Designing an antibody Fv against a bacterial thiol-disulfide oxidoreductase

This site on a bacterial thiol-disulfide oxidoreductase is mostly loop, mixing hydrophobic side chains with charges and exposed backbone. A binder must cover the nonpolar groups while offering partners to the polar groups it strips of water.

Target sequence: MNNFDKRPLLIYDGECQFCIKWANKFKISTGDHVTFIPLQNIPLDFSYVTRAACLKSVHFINIDDKTSKGAEAIFQLFYSSNKARIFFILYKWIPPFRFISELIYSWIARNRHLFS

Starting Fv: VH: DVQLQESGPSLVKPSQTLSLTCSVTGDSITRNSWSWIRKFPGNRLEYMGYVNKNGDTDYNPSLKSRISITRDTSKNQYYLDLNSVTTEDTATYYCANHSFDYWGQGTLVTVSA VL: DIVLTQSPATLSVTPGNSVSLSCRASQSVNTFLHWYQQKSHESPRLLIKYASTLESGIPSRFRGRGRGTRFRLSINSVETEDFGMYFCQQTYNQQVTFGGGTKLEIK

A model of the two together, with the target as the first chain:
């Protein structure tokens, strides 16, 4: 049974070894609070995100069916699990932190081949 | 009770833009993802692309330089624009939802000088 | 990139007999394989989703099986209304490709 209807949900690239490694580490940190699903197993009628967007970054869908991506998704992932909640608060309210966090995420995403 | 209907010109000249409209009734287009598919002479089907409920698009890589899919939520319509067409773009064009369980009737578009 | 090869290209059958249509994928699509019927001058009609789940309103004489790279659509006791084109479609990795089709015709 696919768990793509559960919330909150994190979508990652299941054919990217770097992405799989970090998804597994995040699963350990968040326990059962968040459902992790590879983008390869997302049904077509799942209209929240596109394949192209999911290939560029991880996506998080919260209990209100609102989506976030990149660094925001990671911070929301942990926020929803009552972990490191200060980082999402900083992201939400402090523009320099938001900007830098997404730059760091983008750099890691562009260079993920260096880590696999 | 969801219904889709294609409309647009049946003849387009080479190098022009093929523009089609899909009118959706029975549901709001903001609740689903919506696709374009074409069937060539010889019964070959080709998926072209879609627009999701947030307005984001994803296109077949073979078409990505020429295709644009847009929508007008106030008219409950979505659109296909295919640029720089050739006779090889002659096909029957269908609109459908992105799970492909509702299809329009199809419209034949011929590309000919 | 995933190519779906349908066989046979044409299948002739007498009404009342049973048939099986094949679809082979060039790489695994898990269970993300769907079957469509298209009659002359009509749009495609979804029959089977996710390899084996019968779409609402489709007669139970249609049955899908398969996983990975090999899939079959069976029609028990073919009726005159069943003649037409049958296409398989894969949606694995949110990519969409169709097979070349099998024409089911009266013998």
């Amino acid at each position: 049974m696919n768990n793509f209807d559960k919330r909150p949900l994190l979508i990652y690239d299941g054919e990217c070894q770097f992405c799989i490694k970090w998804a597994n580490k995040f699963k350990i940190s968040t326990g059962d609070h968040v459902t992790f699903i590879p983008l390869q197993n997302i049904p077509l009628d799942f209209s929240y995100v596109t394949r192209a967007a999911c290939l560029k970054s991880v996506h998080f869908i919260n209990i209100d069916d609102k989506t976030s991506k990149g660094a925001e998704a990671i911070f929301q992932l942990f926020y929803s699990s009552n972990k490191a909640r200060i980082f999402f608060i900083l992201y939400k309210w402090i523009p320099p932190f938001r900007f830098i966090s997404e730059l760091i995420y983008s750099w890691i995403a562009r260079n993920r081949h260096l880590f696999s | 009770d969801v219904q889709l209907q294609e409309s647009g010109p049946s003849l387009v000249k080479p190098s022009q833009t093929l523009s089609l409209t899909c009118s959706v009734t029975g549901d709001s287009i903001t609740r689903n993802s919506w696709s374009w598919i074409r069937k060539f002479p010889g019964n070959r089907l080709e998926y072209m692309g879609y627009v999701n409920k947030n307005g984001d698009t994803d296109y077949n890589p073979s078409l990505k330089s020429r295709i644009s899919i847009t929508r007008d939520t106030s008219k409950n319509q979505y659109y296909l624009d295919l640029n720089s067409v050739t006779t090889e773009d002659t096909a029957t064009y269908y609109c459908a939802n992105h799970s492909f369980d509702y299809w329009g009737q199809g419209t034949l578009v011929t590309v000919s000088a | 990139d995933i190519v779906l090869t349908q066989s046979p290209a044409t299948l002739s059958v007498t009404p009342g007999n049973s048939v099986s249509l094949s679809c082979r994928a060039s790489q695994s699509v898990n269970t993300f394989l769907h079957w469509y019927q298209q009659k002359s001058h009509e749009s495609p009609r979804l029959l089977i989703k996710y390899a084996s789940t019968l779409e609402s309103g489709i007669p139970s004489r249609f049955r899908g099986r398969g996983r990975g790279t090999r899939f079959r659509l069976s029609i028990n006791s073919v009726e005159t209304e069943d003649f037409g084109m049958y296409f398989c479609q894969q949606t694995y990795n949110q990519q969409v490709t169709f097979g070349g089709g099998t024409k089911l015709e009266i013998k």

All structures and outcomes here come from computer prediction, not experiment. Binder residues are marked HC (heavy chain) or LC (light chain), and unmarked residues are the target's. Numbering is sequential along each chain. Each variant is made from, and compared with, the best design so far, called the reference.

1. What do HC Y50F, HC H98N and LC Y92F do to the starting design? Predicted binding is improved, and this variant becomes the reference. The pose shifts: HC Phe50 adds Leu44 and Ser47 to the tyrosine's contact with Thr50, HC Asn98 stays against Leu44, and LC Phe92 moves from Gln40 to Asn41. Shedding a hydroxyl may suit the nonpolar surroundings of Leu44, but no edit can be credited alone.

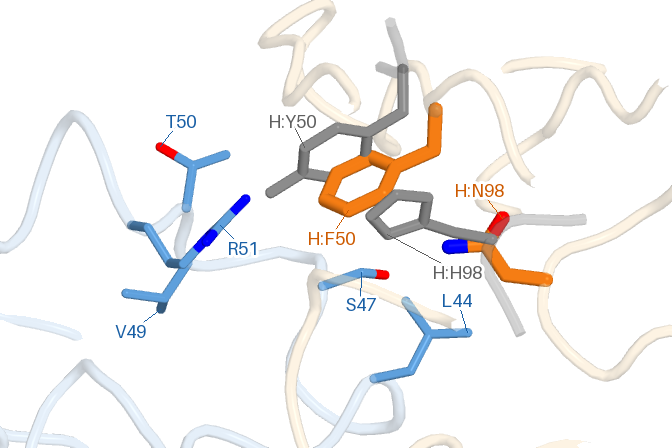
HC Y50F and HC H98N near Leu44, Ser47 and Thr50, with old side chains gray, new ones orange and target residues blue. The close-ups each come from a single predicted structure, whose polar contacts are dashed; some don't hold up in repeat predictions, and the text doesn't count them.

2. How does a variant with HC N52Q, HC Y59W and LC T91E fare? It is predicted to bind far worse. In the reference, HC Asn52 hydrogen-bonds to the backbone of Ser47 and Tyr48, HC Tyr59 grazes Arg51, and LC Thr91 lies against Leu44. The variant has no reliable pose, but a charge beside leucine or an overlong amide could be responsible.

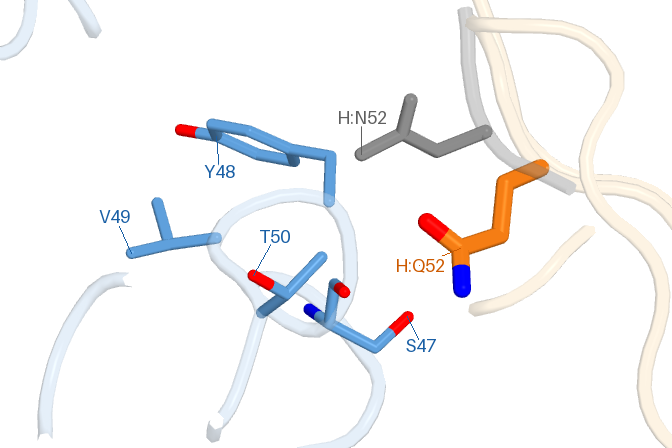
HC N52Q with Ser47, Tyr48, Val49 and Thr50.

3. What follows from HC F50Y, HC D58E and LC F32R? The set is predicted to be strongly deleterious. It alters the ring against Leu44, the HC Asp58 salt bridge to Arg51 and the LC Phe32 contact with Pro43. With no dependable pose, the source of the damage is unclear.

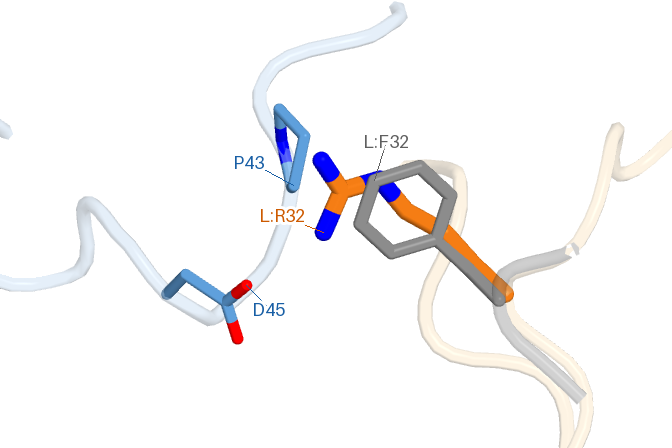
LC F32R near Pro43 and Asp45, overlaid on the reference pose.

4. Do the aliphatic edits HC N52L, LC F92I and LC Q94V help or hurt? They are expected to hurt greatly, and the complex cannot be modelled with confidence. HC Asn52 bonds to the backbone of Ser47 and Tyr48, and LC Gln94 to that of Phe46 and Val49. Hydrocarbon side chains cannot do this, a likely cost alongside removing the ring beside Asn41.

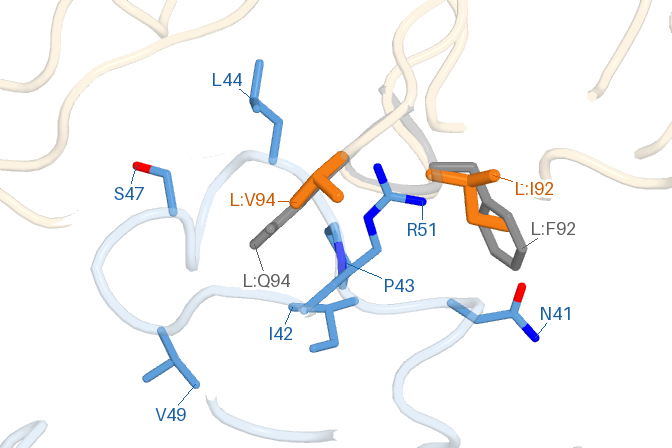
LC Q94V and LC F92I near Asn41, Ile42 and Leu44, overlaid on the reference pose.

5. What does LC Q95L, in CDR-L3, do alone? The modelled interaction gets stronger, so the edit is kept. Both side chains only brush Arg51, and LC Tyr50 loses its contact with Asn2, so the contacts do not explain the gain.

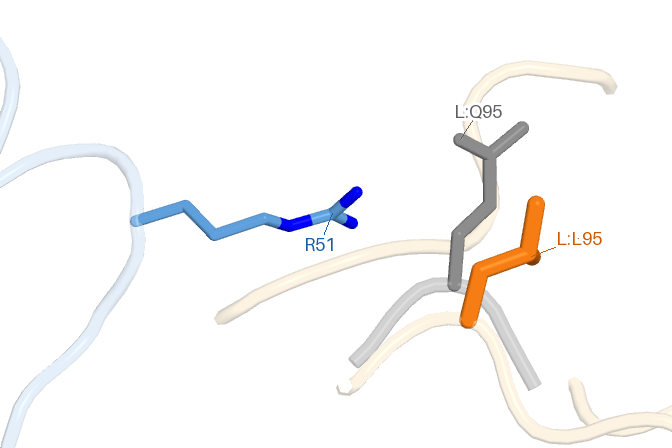
LC Q95L beside Arg51.

6. What about LC F32T, in CDR-L1? It is predicted to be about neutral, and the reference stands. The ring rests on Asn3, Phe4 and Pro43, whereas threonine scarcely reaches Asn3. That aromatic packing apparently adds little overall.

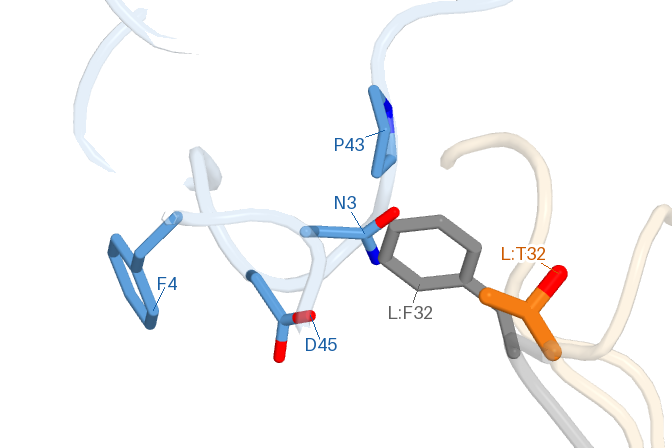
LC F32T with Asn3, Phe4 and Pro43.

7. How do HC F50D, LC T91W and LC F92H compare with the reference? Predicted binding is sharply reduced, with no trustworthy pose. HC Phe50 and LC Thr91 both touch Leu44, where a carboxylate may be costly to bury and an indole too large. The histidine's effect near Asn41 cannot be separated out.

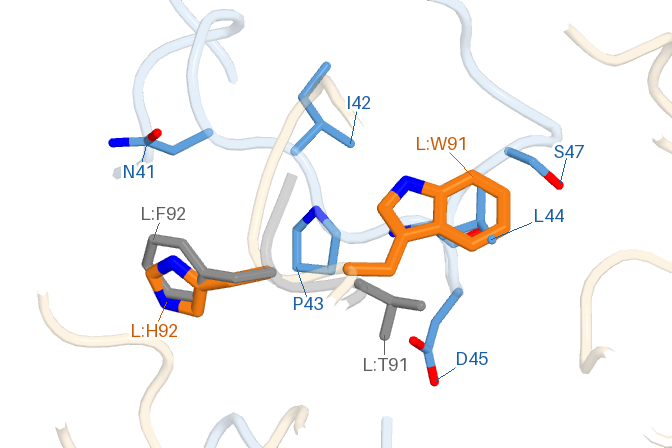
LC T91W and LC F92H near Asn41 and Leu44, overlaid on the reference pose.

8. What comes of the conservative edits HC F50Y, HC D58E and LC F92Y? The modelled interaction gets much weaker. In a shifted pose, HC Tyr50 loses Thr50 and HC Glu58 makes no salt bridge to Arg51. LC Tyr92 gains a backbone hydrogen bond with Asn41, but bonds to Ser47 and Ile42 disappear elsewhere. Geometry seems to matter even when charge and aromatic character are preserved.

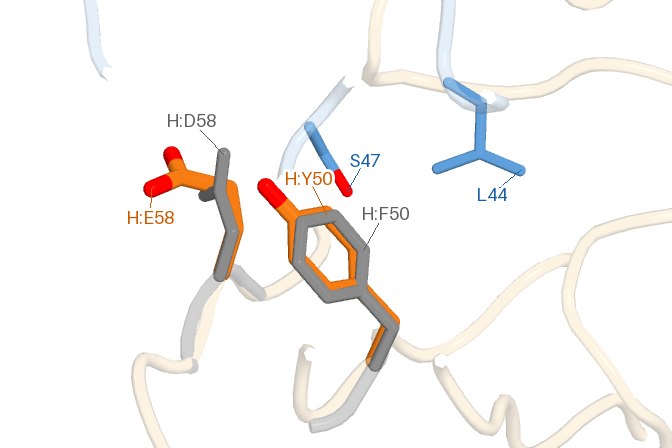
HC F50Y and HC D58E with Leu44 and Ser47, the old binder overlaid on the new pose.

9. What is the effect of HC N54Y, in CDR-H2? It is predicted to be beneficial and joins the reference. Both residues make only glancing contact with Tyr48. An aromatic neighbor may suit that ring, though the contacts show no clear cause.

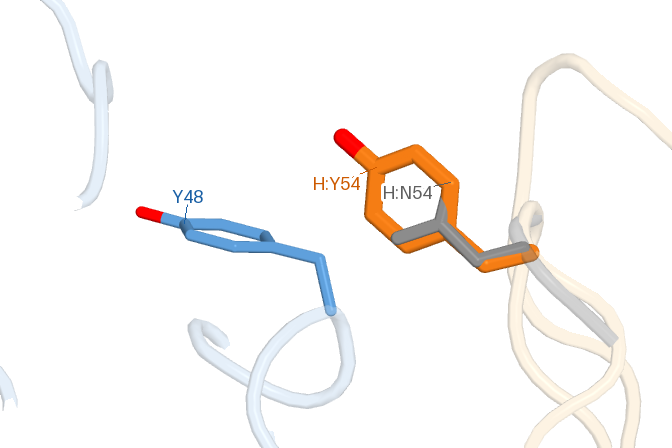
HC N54Y beside Tyr48.

10. Where do HC F50N, LC T31Y and LC F92Y lead? This variant is predicted to bind much worse. The pose shifts, and LC Tyr31 trades a bond to Asn3 for contacts with Phe4, Lys6, Arg7 and Thr35. However, HC Asn50 retains only Leu44, LC Tyr92 loosens from Asn41, and the Arg51 salt bridge goes. Gains at the edge apparently cannot repay losses along the main loop.

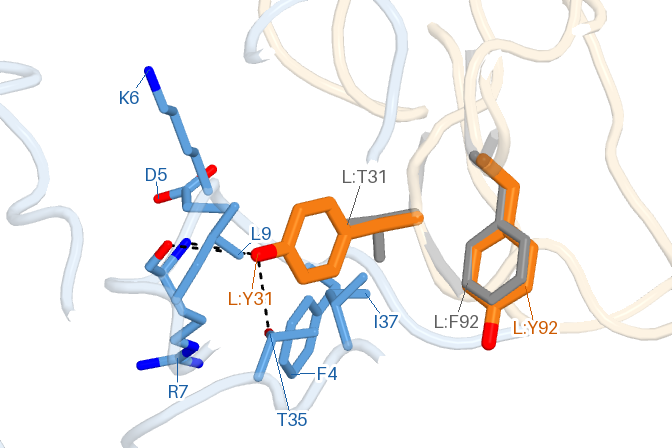
LC T31Y and LC F92Y with Phe4, Lys6, Arg7 and Thr35, the old binder overlaid on the new pose.

11. What happens when CDR-L1 takes LC N30E, LC T31H and LC F32T? Predicted binding is improved, and all three are carried forward. LC Glu30 replaces a faint contact with Asn3 by a salt bridge to Lys6. LC His31 leaves Asn3 to rest on Met1 and bond to its backbone, while LC Thr32 exchanges ring packing for a hydrogen bond to Asn3. Since LC F32T alone is predicted to be neutral, the gain probably needs one or both of its neighbors.

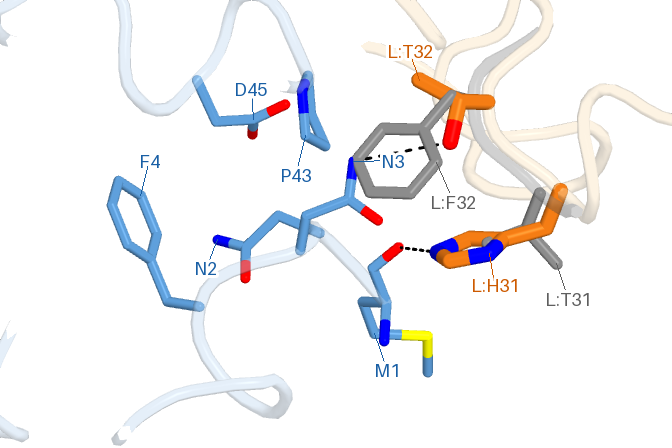
LC F32T and LC T31H with Met1, Asn2 and Asn3.

12. How do LC H31T, LC T91N and LC F92Y affect the design? They are expected to hurt badly. LC Thr31 keeps the bond to Met1 but not the packing, and LC Tyr92 still meets Asn41. LC Asn91 bonds to Asp45 but gives up both packing and backbone pairing with Leu44, plausibly the main cost. Bonds to Asn3 and Phe46 also vanish.

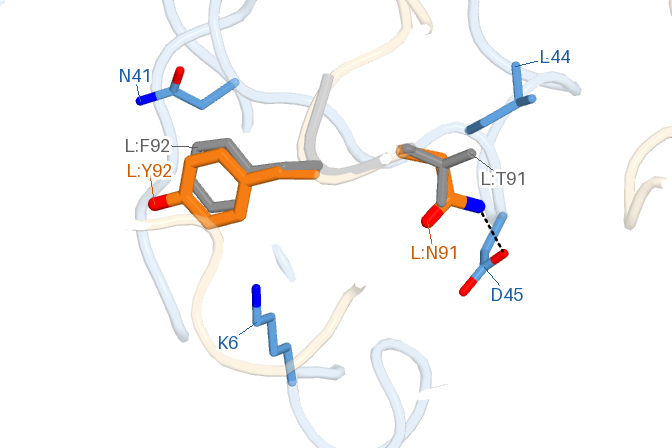
LC T91N and LC F92Y with Asn41, Leu44 and Asp45.

13. What does HC D56Y do in CDR-H2? Predicted binding is greatly reduced, and no reliable pose emerges. The aspartate only skims Thr50, so its contacts do not account for this. A position with little contact is not necessarily free to change.

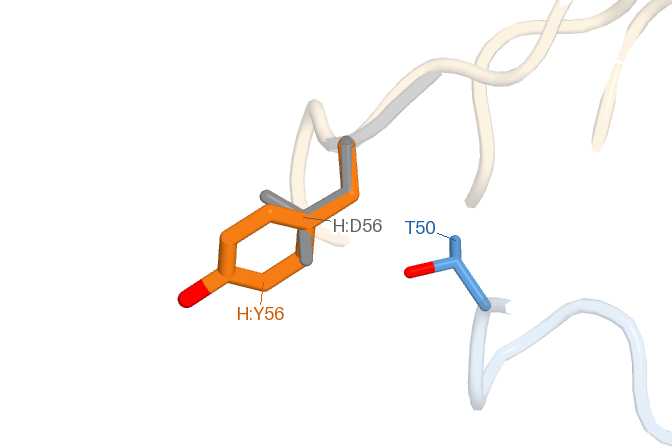
HC D56Y near Thr50, overlaid on the reference pose.

14. What results from HC S33R, HC N52W and LC T91W? Together they are predicted to be highly deleterious. The small original residues hydrogen-bond to Ser47, Tyr48 and Leu44. Bulky replacements probably crowd this loop out, although there is no credible pose to inspect.

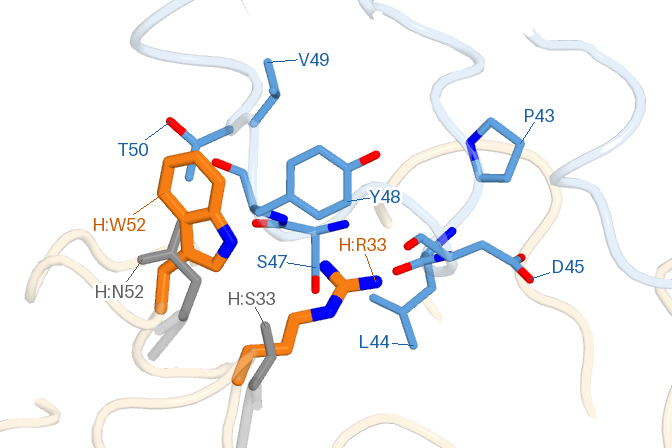
HC N52W and HC S33R near Leu44, Ser47 and Tyr48, overlaid on the reference pose.

15. And HC N98H with LC E30L and LC N93S? The modelled interaction gets far weaker, leaving the pose uncertain. In the reference, HC Asn98 touches Leu44 and bonds to Ser47, LC Glu30 pairs with Lys6, and LC Asn93 meets Asn41. Leucine cannot form that salt bridge, but any of the edits could contribute.

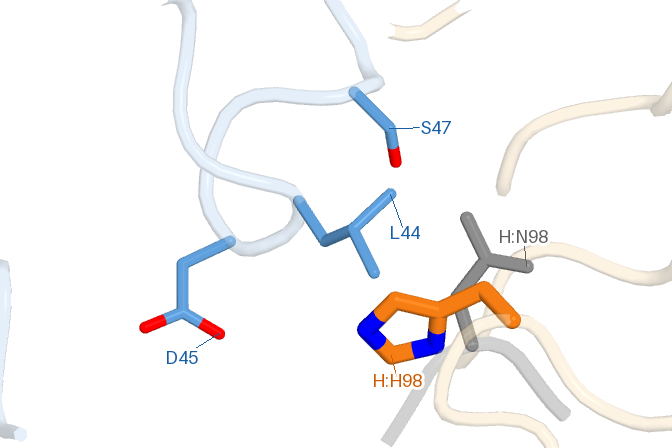
HC N98H with Leu44, Asp45 and Ser47.

16. How does HC S33L, in CDR-H1, fare alone? The variant is predicted to bind far worse. Leucine touches Ser47 but cannot hydrogen-bond to it as serine does. HC Asn98 also loses Leu44 and Ser47, and HC Asn52 its bond to Tyr48. Although LC Gln94 picks up Ser47, the added bulk appears to disrupt a polar network.

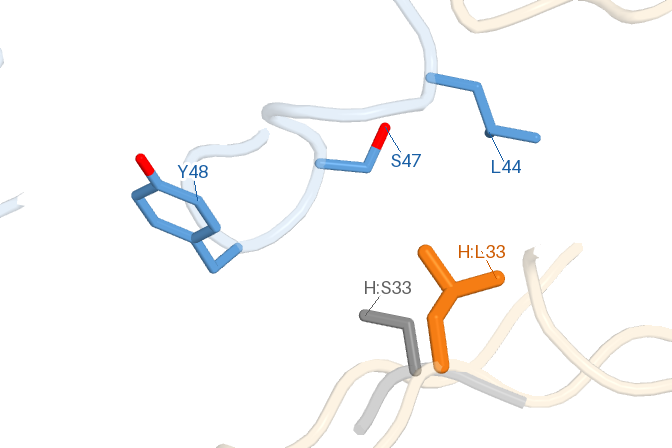
HC S33L with Leu44, Ser47 and Tyr48.

17. What do HC F50Y, LC E30W and LC Y50M bring? Predicted binding is severely reduced, with no convincing pose. Tryptophan cannot replace the salt bridge to Lys6, and methionine lacks the hydroxyl of LC Tyr50, which bonds to Asp45. These losses, or the extra hydroxyl near Leu44, may explain the result.

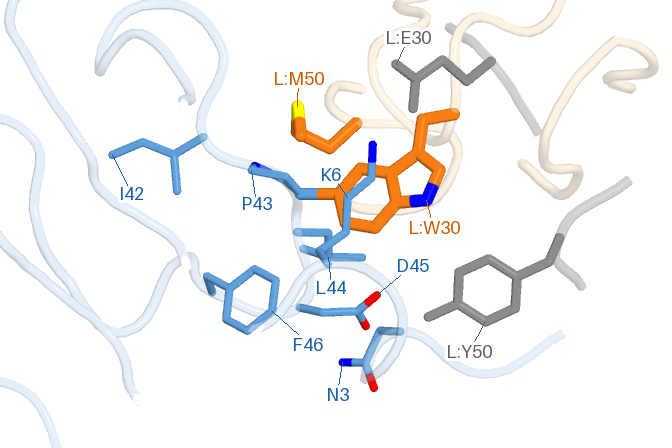
LC E30W and LC Y50M with Asn3, Lys6 and Asp45.

The best design is variant 11, predicted to bind far better than the start, with a confidently modelled interface. It carries HC Y50F, N54Y and H98N, and LC N30E, T31H, F32T, Y92F and Q95L.

Final Fv: VH: DVQLQESGPSLVKPSQTLSLTCSVTGDSITRNSWSWIRKFPGNRLEYMGFVNKYGDTDYNPSLKSRISITRDTSKNQYYLDLNSVTTEDTATYYCANNSFDYWGQGTLVTVSA VL: DIVLTQSPATLSVTPGNSVSLSCRASQSVEHTLHWYQQKSHESPRLLIKYASTLESGIPSRFRGRGRGTRFRLSINSVETEDFGMYFCQQTFNQLVTFGGGTKLEIK

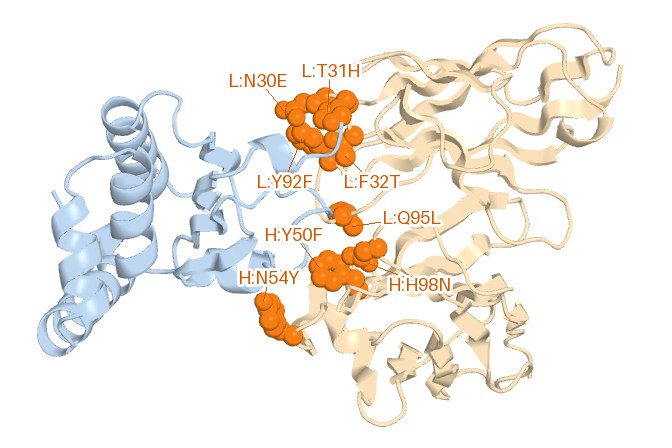
The final complex, with the target pale blue, the binder pale orange and side chains that differ from the start as orange spheres.

The predictions favor a snug, uncharged enclosure for Leu44, formed by HC Phe50, Asn98 and Phe100 with LC Thr91, Gln94 and Val96. Around it they favor polar side chains of matching length: HC Ser33 and Asn98 for Ser47, and the amides of HC Asn52 and LC Gln94 for the loop backbone. The preferred design also sets acids against bases, HC Asp58 with Arg51 and LC Glu30 with Lys6, and offers the target's N-terminus hydrogen bonds from LC His31 and Thr32. HC Tyr54 and LC Leu95 are each expected to help, for unclear reasons.

The clearest edits to avoid are HC S33L and HC D56Y, each predicted to be strongly deleterious alone. The predictions also disfavor replacing HC Phe50, Asn52 or Asp58, or LC Thr91 or Phe92, even with similar residues, though that evidence comes only from combined edits.